Q: The target is 3-aminobutyryl-CoA ammonia lyase from Eubacteriales: MSEQSVTFRYRMSDRDVFYGGGVVNGARSITLANEAANRLMAKVFQNTGHCIEVRKVRLYEPCFAGDYMEFMARVRKMEGNRAVLEVRSFKIIEVPENPPYPSSIDVLPEPLLSTVVQFVYETY

The starting minibinder is: DEEEIEEAINKLIEEYFKKLEKVSPENIKELLKQLLKKLQEFGPSNAKIDIEFDLKLAKYKNKKKSEAFIKFIAQFLQALILILIAANKQ

Folding the sequences together gives this model.
């Protein structure tokens, strides 16, 4: 018996930066989170359904260009014909502030939580 | 009509970017809540958004990065509303 989840990784590029300081456009972050939710719906229910509610949005850390992010979606619970999905995004590799080389990266000892979103979908 | 809605939302976001640049740190959360309330007026009537802001802005000593994080949040909220609108058109 395995838990149903969707996980994918995405490298934030310079093209994702809209603001100063190398901070990625927030629309990119939530769009990828919603993509993880849609993939989970397709995988578990063979039906994308539609999102009717968003709960518990928590914003801890922005993403920066060069960061490697991981999006993990899981079914948190069922409320009748509604699935409550939780998507967490994490920073797993970052560019050091003072890199000894232009291509330097740091693998974080623990993933750094960036955002949490609960999507509620009707399954039909 | 959808183009008009998206443009109205964009104008609202630009208005709040200006307000967020001038507001003191203790008022940022309230201003973001006001933005969300106005954004929800464009969304489906049955959709709900329940947000808990946990903002650790003080860790960003660079003022430019702190302001960029606030703009990140505003754009996150904008796209969230657009996602809900798109999801509930069918």
């Amino acid at each position: 018996m395995s838990e149903q989840s969707v996980t994918f990784r995405y490298r934030m590029s310079d093209r994702d930066v809209f603001y100063g300081g190398g901070v990625v456009n927030g629309a990119r972050s939530i769009t990828l989170a919603n993509e993880a939710a849609n993939r989970l719906m397709a995988k578990v229910f063979q039906n994308t359904g539609h999102c009717i509610e968003v709960r518990k949005v928590r914003l801890y850390e922005p993403c920066f260009a060069g960061d490697y992010m991981e999006f993990m979606a899981r079914v948190r619970k069922m409320e009748g014909n509604r699935a409550v999905l939780e998507v967490r995004s994490f920073k797993i590799i970052e560019v050091p502030e003072n890199p000894p080389y232009p291509s330097s990266i740091d693998v974080l000892p623990e993933p750094l939580l960036s955002t949490v979103v609960q999507f509620v979908y009707e399954t039909y | 009509d959808e183009e008009e809605i998206e443009e109205a939302i964009n104008k609202l976001i630009e208005e709040y970017f200006k307000k967020l640049e001038k507001v003191s740190p203790e008022n940022i959360k309230e201003l973001l809540k006001q933005l969300l309330k106005k954004l929800q007026e464009f969304g489906p009537s049955n959709a709900k958004i329940d947000i808990e802001f946990d903002l650790k802005l003080a860790k960003y000593k660079n003022k430019k990065k702190s302001e960029a994080f606030i703009k990140f949040i505003a754009q996150f909220l904008q796209a969230l509303i657009l996602i809900l609108i798109a999801a509930n058109k069918q």

All structures and binding outcomes here are predictions from modelled complexes, not measurements.

The first mutant carries E52L and L80F. Binder strand residue E52 pairs backbones with target V57 and forms a salt bridge with R58; helical L80 contacts target I30 and V54. What happens?

A: The modelled interface deteriorates sharply, leaving no reliable pose. Losing the salt bridge or crowding a snug site could be responsible. The starting design remains the reference.

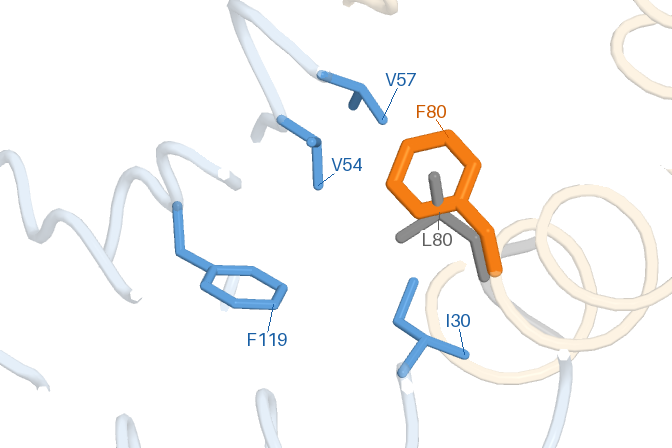
L80F, with the old side chain gray, the new one orange, and target I30, V54, V57 and F119 blue. Here and below, any dashes link polar atoms that lie close in one sampled model; the description keeps to bonds found in a majority of the models.

Q: What about F53L, K59R, K64W and N88Y? Binder F53 grazes target V57 and L59, N88 hydrogen-bonds to target C51's backbone, and neither lysine makes steady contact.

A: The modelled interaction gets much weaker. R59 forms salt bridges with target E61 and E94 but approaches the like-charged K91, and Y88 shifts the hydrogen bond to target I52. Binder F17 and I83 lose packing, which may outweigh the gains.

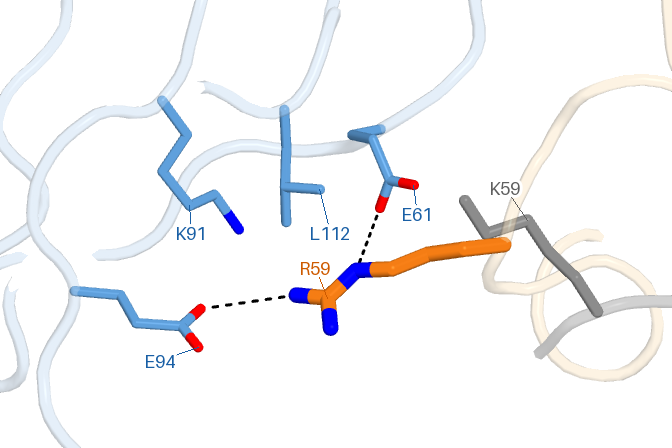
K59R near target E61, K91 and E94, with the old binder overlaid on the new pose.

Q: Next are D54Q, K65M, A68N and F72Y. Binder D54 touches target Y60, K65 has no stable partner, A68 meets target V23, and F72 nestles among target V23–G26, S29, P62 and C63.

A: This mutant's modelled interface deteriorates. Y72 hydrogen-bonds to target S29, but both it and N68 give up target V23, and binder K71 and Q75 loosen their hold on target Y19. The new bond apparently cannot compensate.

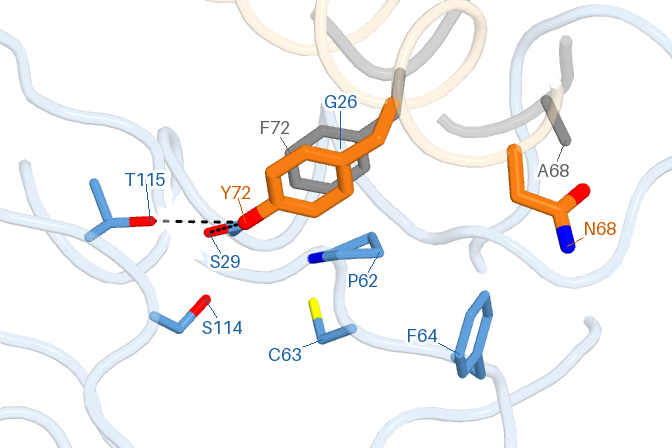
F72Y and A68N near target S29, P62, C63 and F64.

Q: And I49V with I51V, on the binder's strand? I49 brushes target V54, and I51 rests against target V57.

A: The modelled interface improves, and this mutant becomes the reference. The valines keep the same partners, while binder F76 gains target T115. Valine suits strands, and its smaller size may let the binder settle closer.

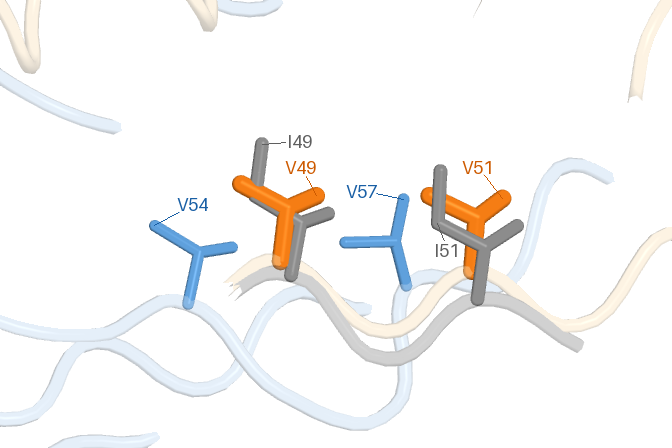
I51V and I49V beside target V54 and V57.

Q: How do D54E, K65R, A68P and Q75Y fare? Binder D54 skims target L59 and Y60, K65 now touches target G21 and F64, A68 meets target V23, and Q75 contacts target N25 and hydrogen-bonds to Y19.

A: They make the modelled interaction weaker. Y75 keeps target Y19 but loses N25, and R65 finds no steady partner. Proline may also strain the binder's helix.

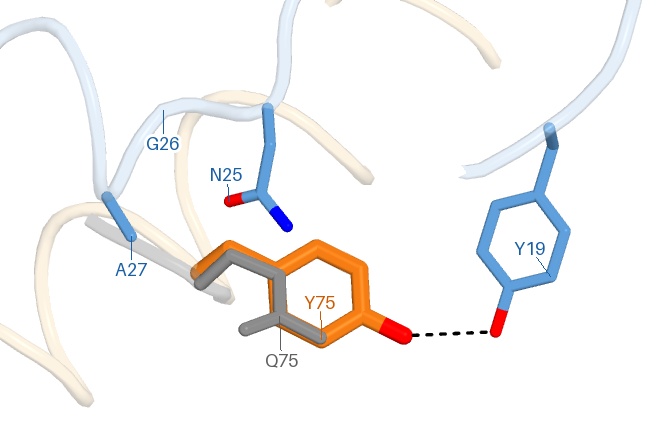
Q75Y near target Y19, N25, G26 and A27.

Q: Consider F17A, A47K, K48P and V51Q. Binder F17 contacts target Y19, A47 grazes target I52, K48 touches target E53 and pairs backbones with V54, and V51 meets target V57.

A: No dependable pose emerges, and the modelled interface deteriorates severely. Proline lacks the amide hydrogen used in strand pairing, and glutamine puts polarity against a valine; either could contribute.

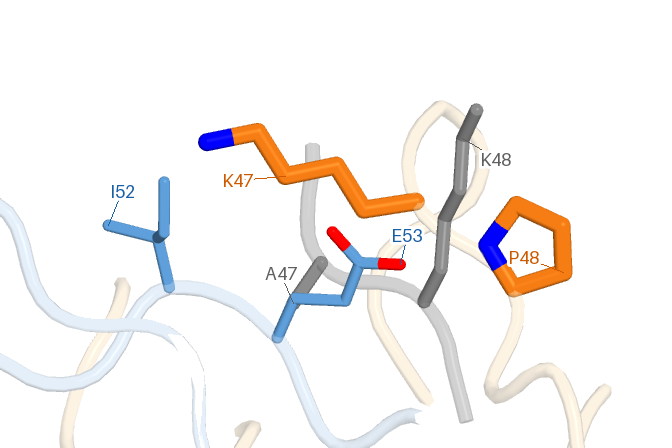
K48P and A47K near target I52 and E53.

Q: What of A68Q, F72Q, Q75N and N88H? In the binder's helix, A68 meets target V23, F72 fills the pocket between target G26 and P62, Q75 bonds to target Y19, and N88 to target C51.

A: The modelled interaction weakens. Q72 hydrogen-bonds to the backbone of target V24 and C63 but packs less extensively, while the bonds to Y19 and C51 disappear. Polar contacts seem a poor substitute for the ring.

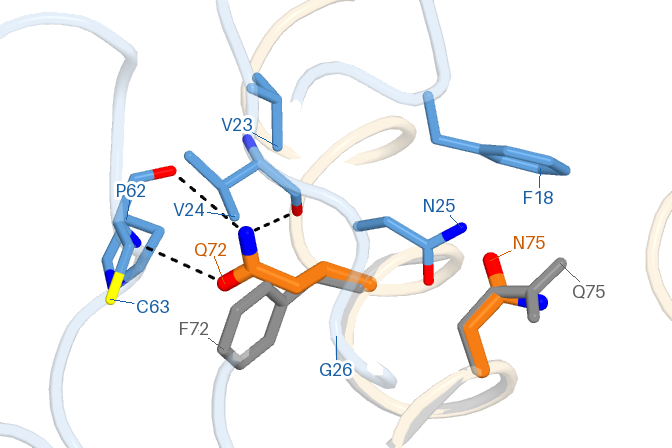
F72Q and Q75N near target V24, N25, P62 and C63.

Q: Another mutant combines F72S, A79F, L84V and N88Y. Binder F72 occupies that pocket, A79 touches target A27, L84 contacts target C51 and V54, and N88 bonds to C51.

A: There is a large deterioration in the modelled interface, with no trustworthy pose. Serine probably leaves the pocket empty, though the other replacements could share the blame.

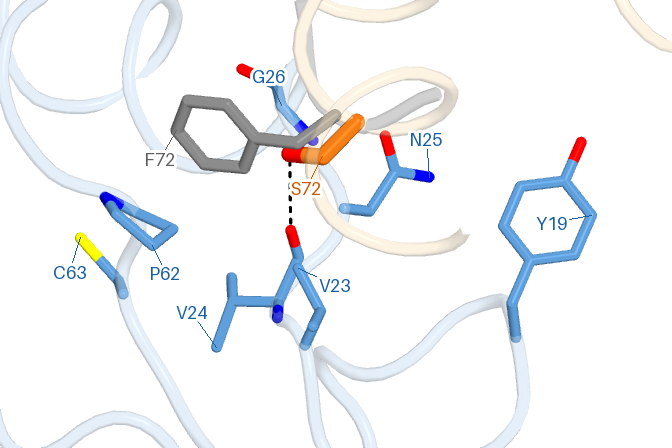
F72S near target V23, G26, P62 and C63.

Q: How about A68Q, F69G and F72W? Binder A68 touches target V23, F69 covers target Y60, E61 and P62, and F72 sits in the adjoining pocket.

A: The result is a weaker modelled interaction. W72 reaches target L59 and T115 and hydrogen-bonds to S29, but G69 keeps only faint contact, and the strand pairing rearranges. Glycine removes a ring and destabilizes helices, which may mask any benefit.

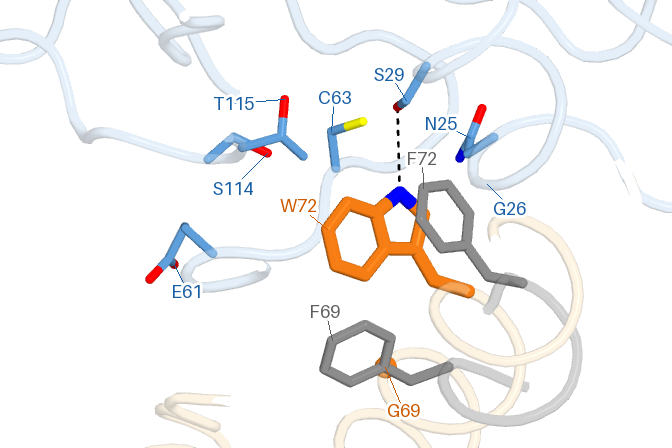
F72W and F69G near target S29, E61, C63 and T115.

Q: And K48H with F72L? Binder K48 touches target E53 and pairs with V54; F72 spans the pocket from target V23 to C63.

A: The modelled interface deteriorates greatly. H48 preserves the lysine's contacts, whereas L72 keeps just target V23 and G26. That suggests the pocket needs a broad side chain, not merely a hydrophobic one.

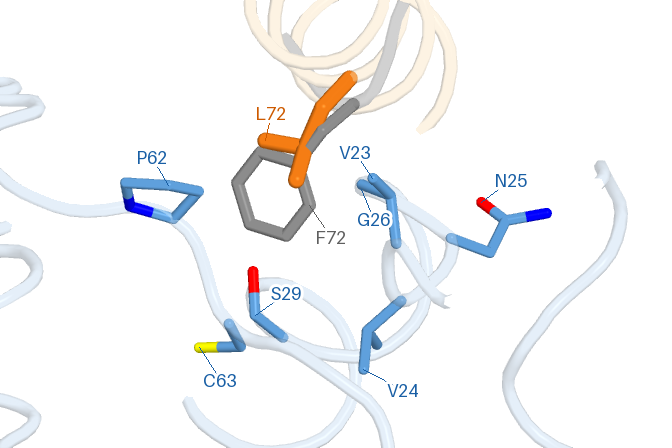
F72L near target V23, G26, S29, P62 and C63.

Q: What happens with D54M, L84F and N88K? Binder D54 skims target L59 and Y60, L84 lies against target C51 and V54, and N88 bonds to C51's backbone.

A: A much weaker modelled interaction follows. M54 contacts target R58 and Y60, F84 shifts toward target I52 and E53, and K88 has no lasting partner. Both let go of target C51, plausibly loosening the helix's end.

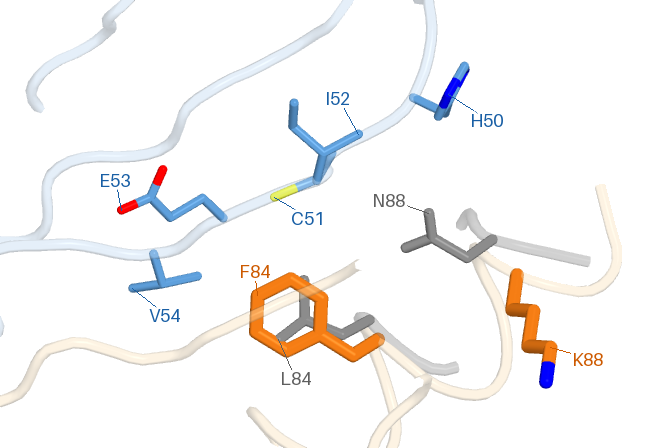
L84F and N88K near target C51, I52, E53 and V54.

Q: Take F72W, Q75T and A79G. Binder F72 fills the pocket, Q75 contacts target Y19 and N25, and A79 touches target A27.

A: The modelled interaction gets stronger, making this the reference. W72 again reaches target L59 and T115 and bonds to S29, this time with binder F69 intact. T75 hydrogen-bonds to the backbone of target G26 and A27, while G79 only grazes the target. Smaller neighbours may let the tryptophan seat properly, though their effects cannot be separated.

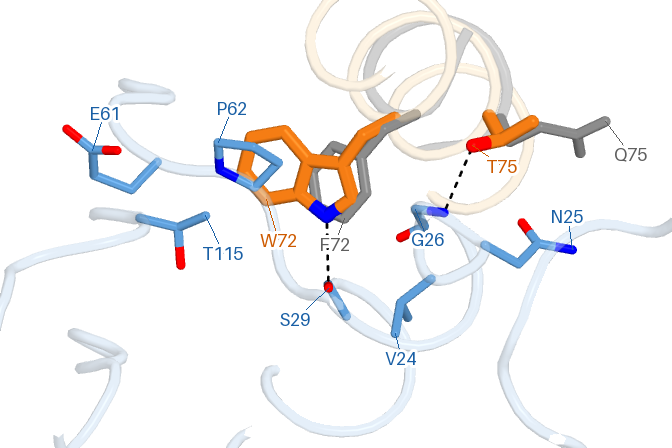
F72W and Q75T near target G26, S29, P62 and T115.

Q: What about K65R and I81V? Neither binder residue steadily touches the target in this reference.

A: The modelled interface is essentially unchanged, so the reference stays. R65 contacts target F64 and forms a salt bridge with E97, while V81 touches nothing. A probably exposed bridge may add little, since water competes for both charges.

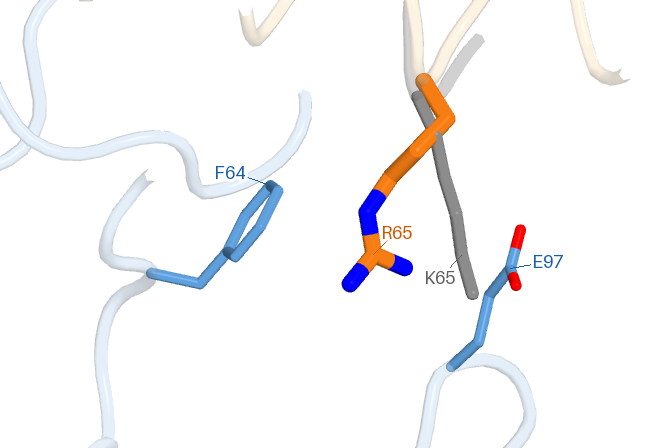
K65R beside target F64 and E97.

Q: And D54N, L57P and K71L? These binder residues also lack steady target contacts.

A: The modelled interface deteriorates. Only N54 gains a partner, target Y60, so the contacts do not explain it; proline might distort the binder's loop.

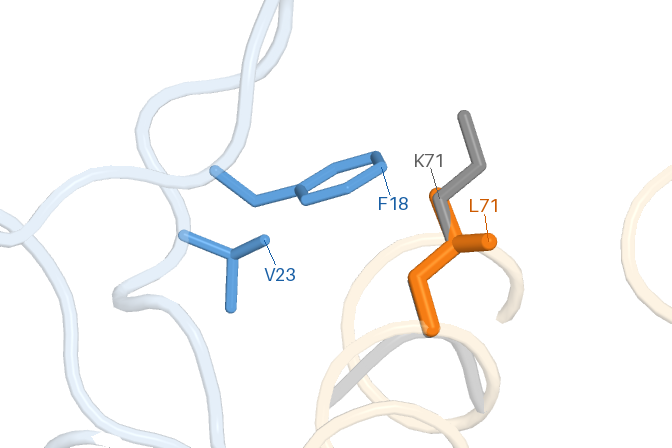
K71L near target F18 and V23.

Q: Next come N46G, N62S, K65R and A68Q. Of these binder residues, only A68 has a steady partner, target V23.

A: Here the modelled interface improves, and the mutant becomes the reference. R65 again engages target F64 and E97, while Q68 contacts target V23 and F64 and hydrogen-bonds to G21's backbone. Together they may secure this edge, but both also appear in weaker mutants, and the loop replacements could matter.

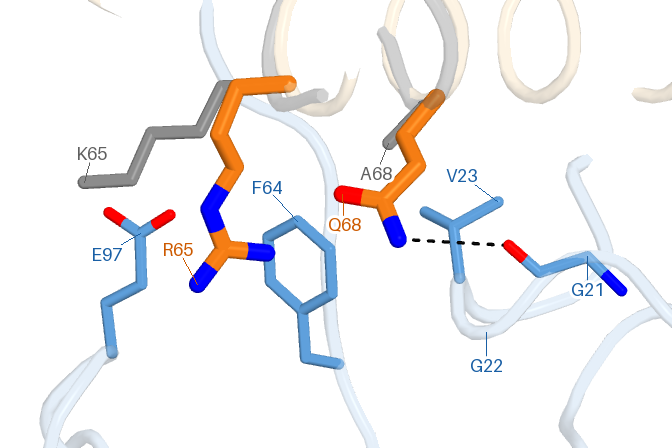
A68Q and K65R near target G21, V23, F64 and E97.

Q: How do D50N, W72L, A87F and N88F do? Binder D50 pairs backbones with target V54, K56 and V57, W72 fills the pocket, A87 brushes target H50 and C51, and N88 bonds to C51.

A: The modelled interaction becomes far weaker. L72 loses target S29, L59 and T115, N50 loses target V57, and F88 cannot keep the hydrogen bond. F87's new packing on target H50, C51 and Y121 apparently cannot offset these losses.

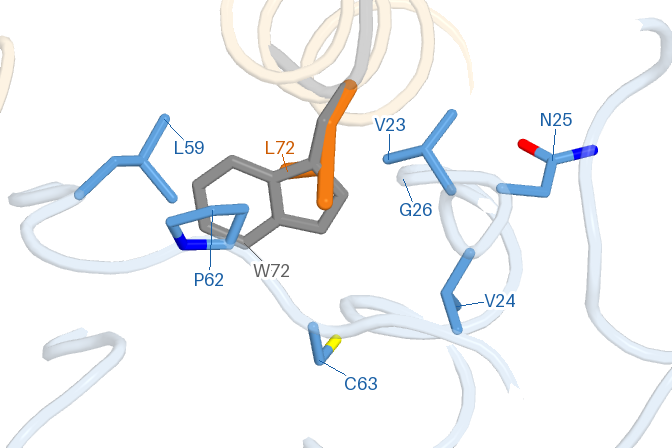
W72L near target V23, G26, L59 and P62.

Q: What about A47V, F76A and G79M? Binder A47 and G79 make only glancing contacts, while F76 packs among target G26, S29, I30, V57, L59 and T115.

A: They weaken the modelled interaction. A76 loses target S29, V57 and T115, and strand pairing with target V54 slips. M79 packs against target A27 and I30, but probably cannot make up for the missing ring.

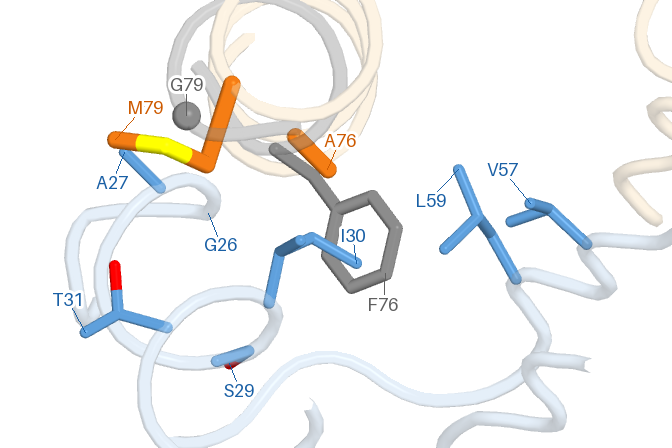
F76A and G79M near target A27, I30, V57 and L59.

Q: Which design is best overall, and what does this target want?

A: The best carries N46G, I49V, I51V, N62S, K65R, A68Q, F72W, Q75T and A79G, and its modelled interaction is far stronger than the start's: DEEEIEEAINKLIEEYFKKLEKVSPENIKELLKQLLKKLQEFGPSGAKVDVEFDLKLAKYKSKKRSEQFIKWIATFLQGLILILIAANKQ

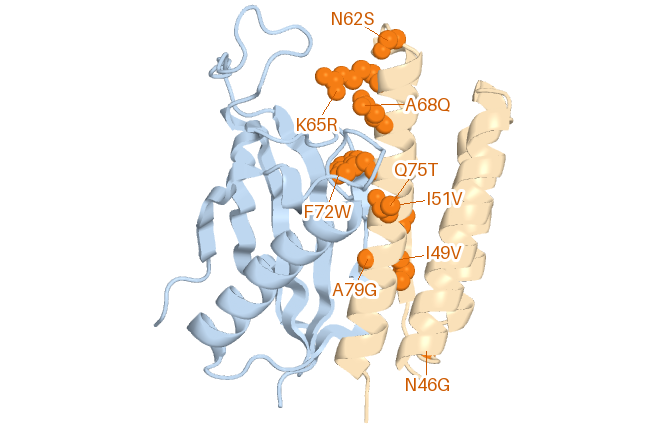
The final complex, with the target pale blue, the binder pale orange and the changed side chains as orange spheres.

The predictions favor a strand and a helix working together. Binder K48, D50 and E52 pair backbones with the target's V54–V57 edge, with valines between them. On the helix, F69 covers target Y60 and P62, W72 fills the pocket and bonds to target S29, and F76 packs between target I30 and L59. Aliphatic binder L80, I83 and L84 extend the contact toward target C51, whose backbone bonds to binder N88.

The predictions also favor small residues at binder 75 and 79 alongside the tryptophan, and long polar ones at 65 and 68 near target F64. They disfavor shrinking the aromatics at binder 69, 72 or 76, adding bulk at 80 or 84, replacing N88 and introducing prolines, although each of these comes with other replacements, so individual blame remains an inference.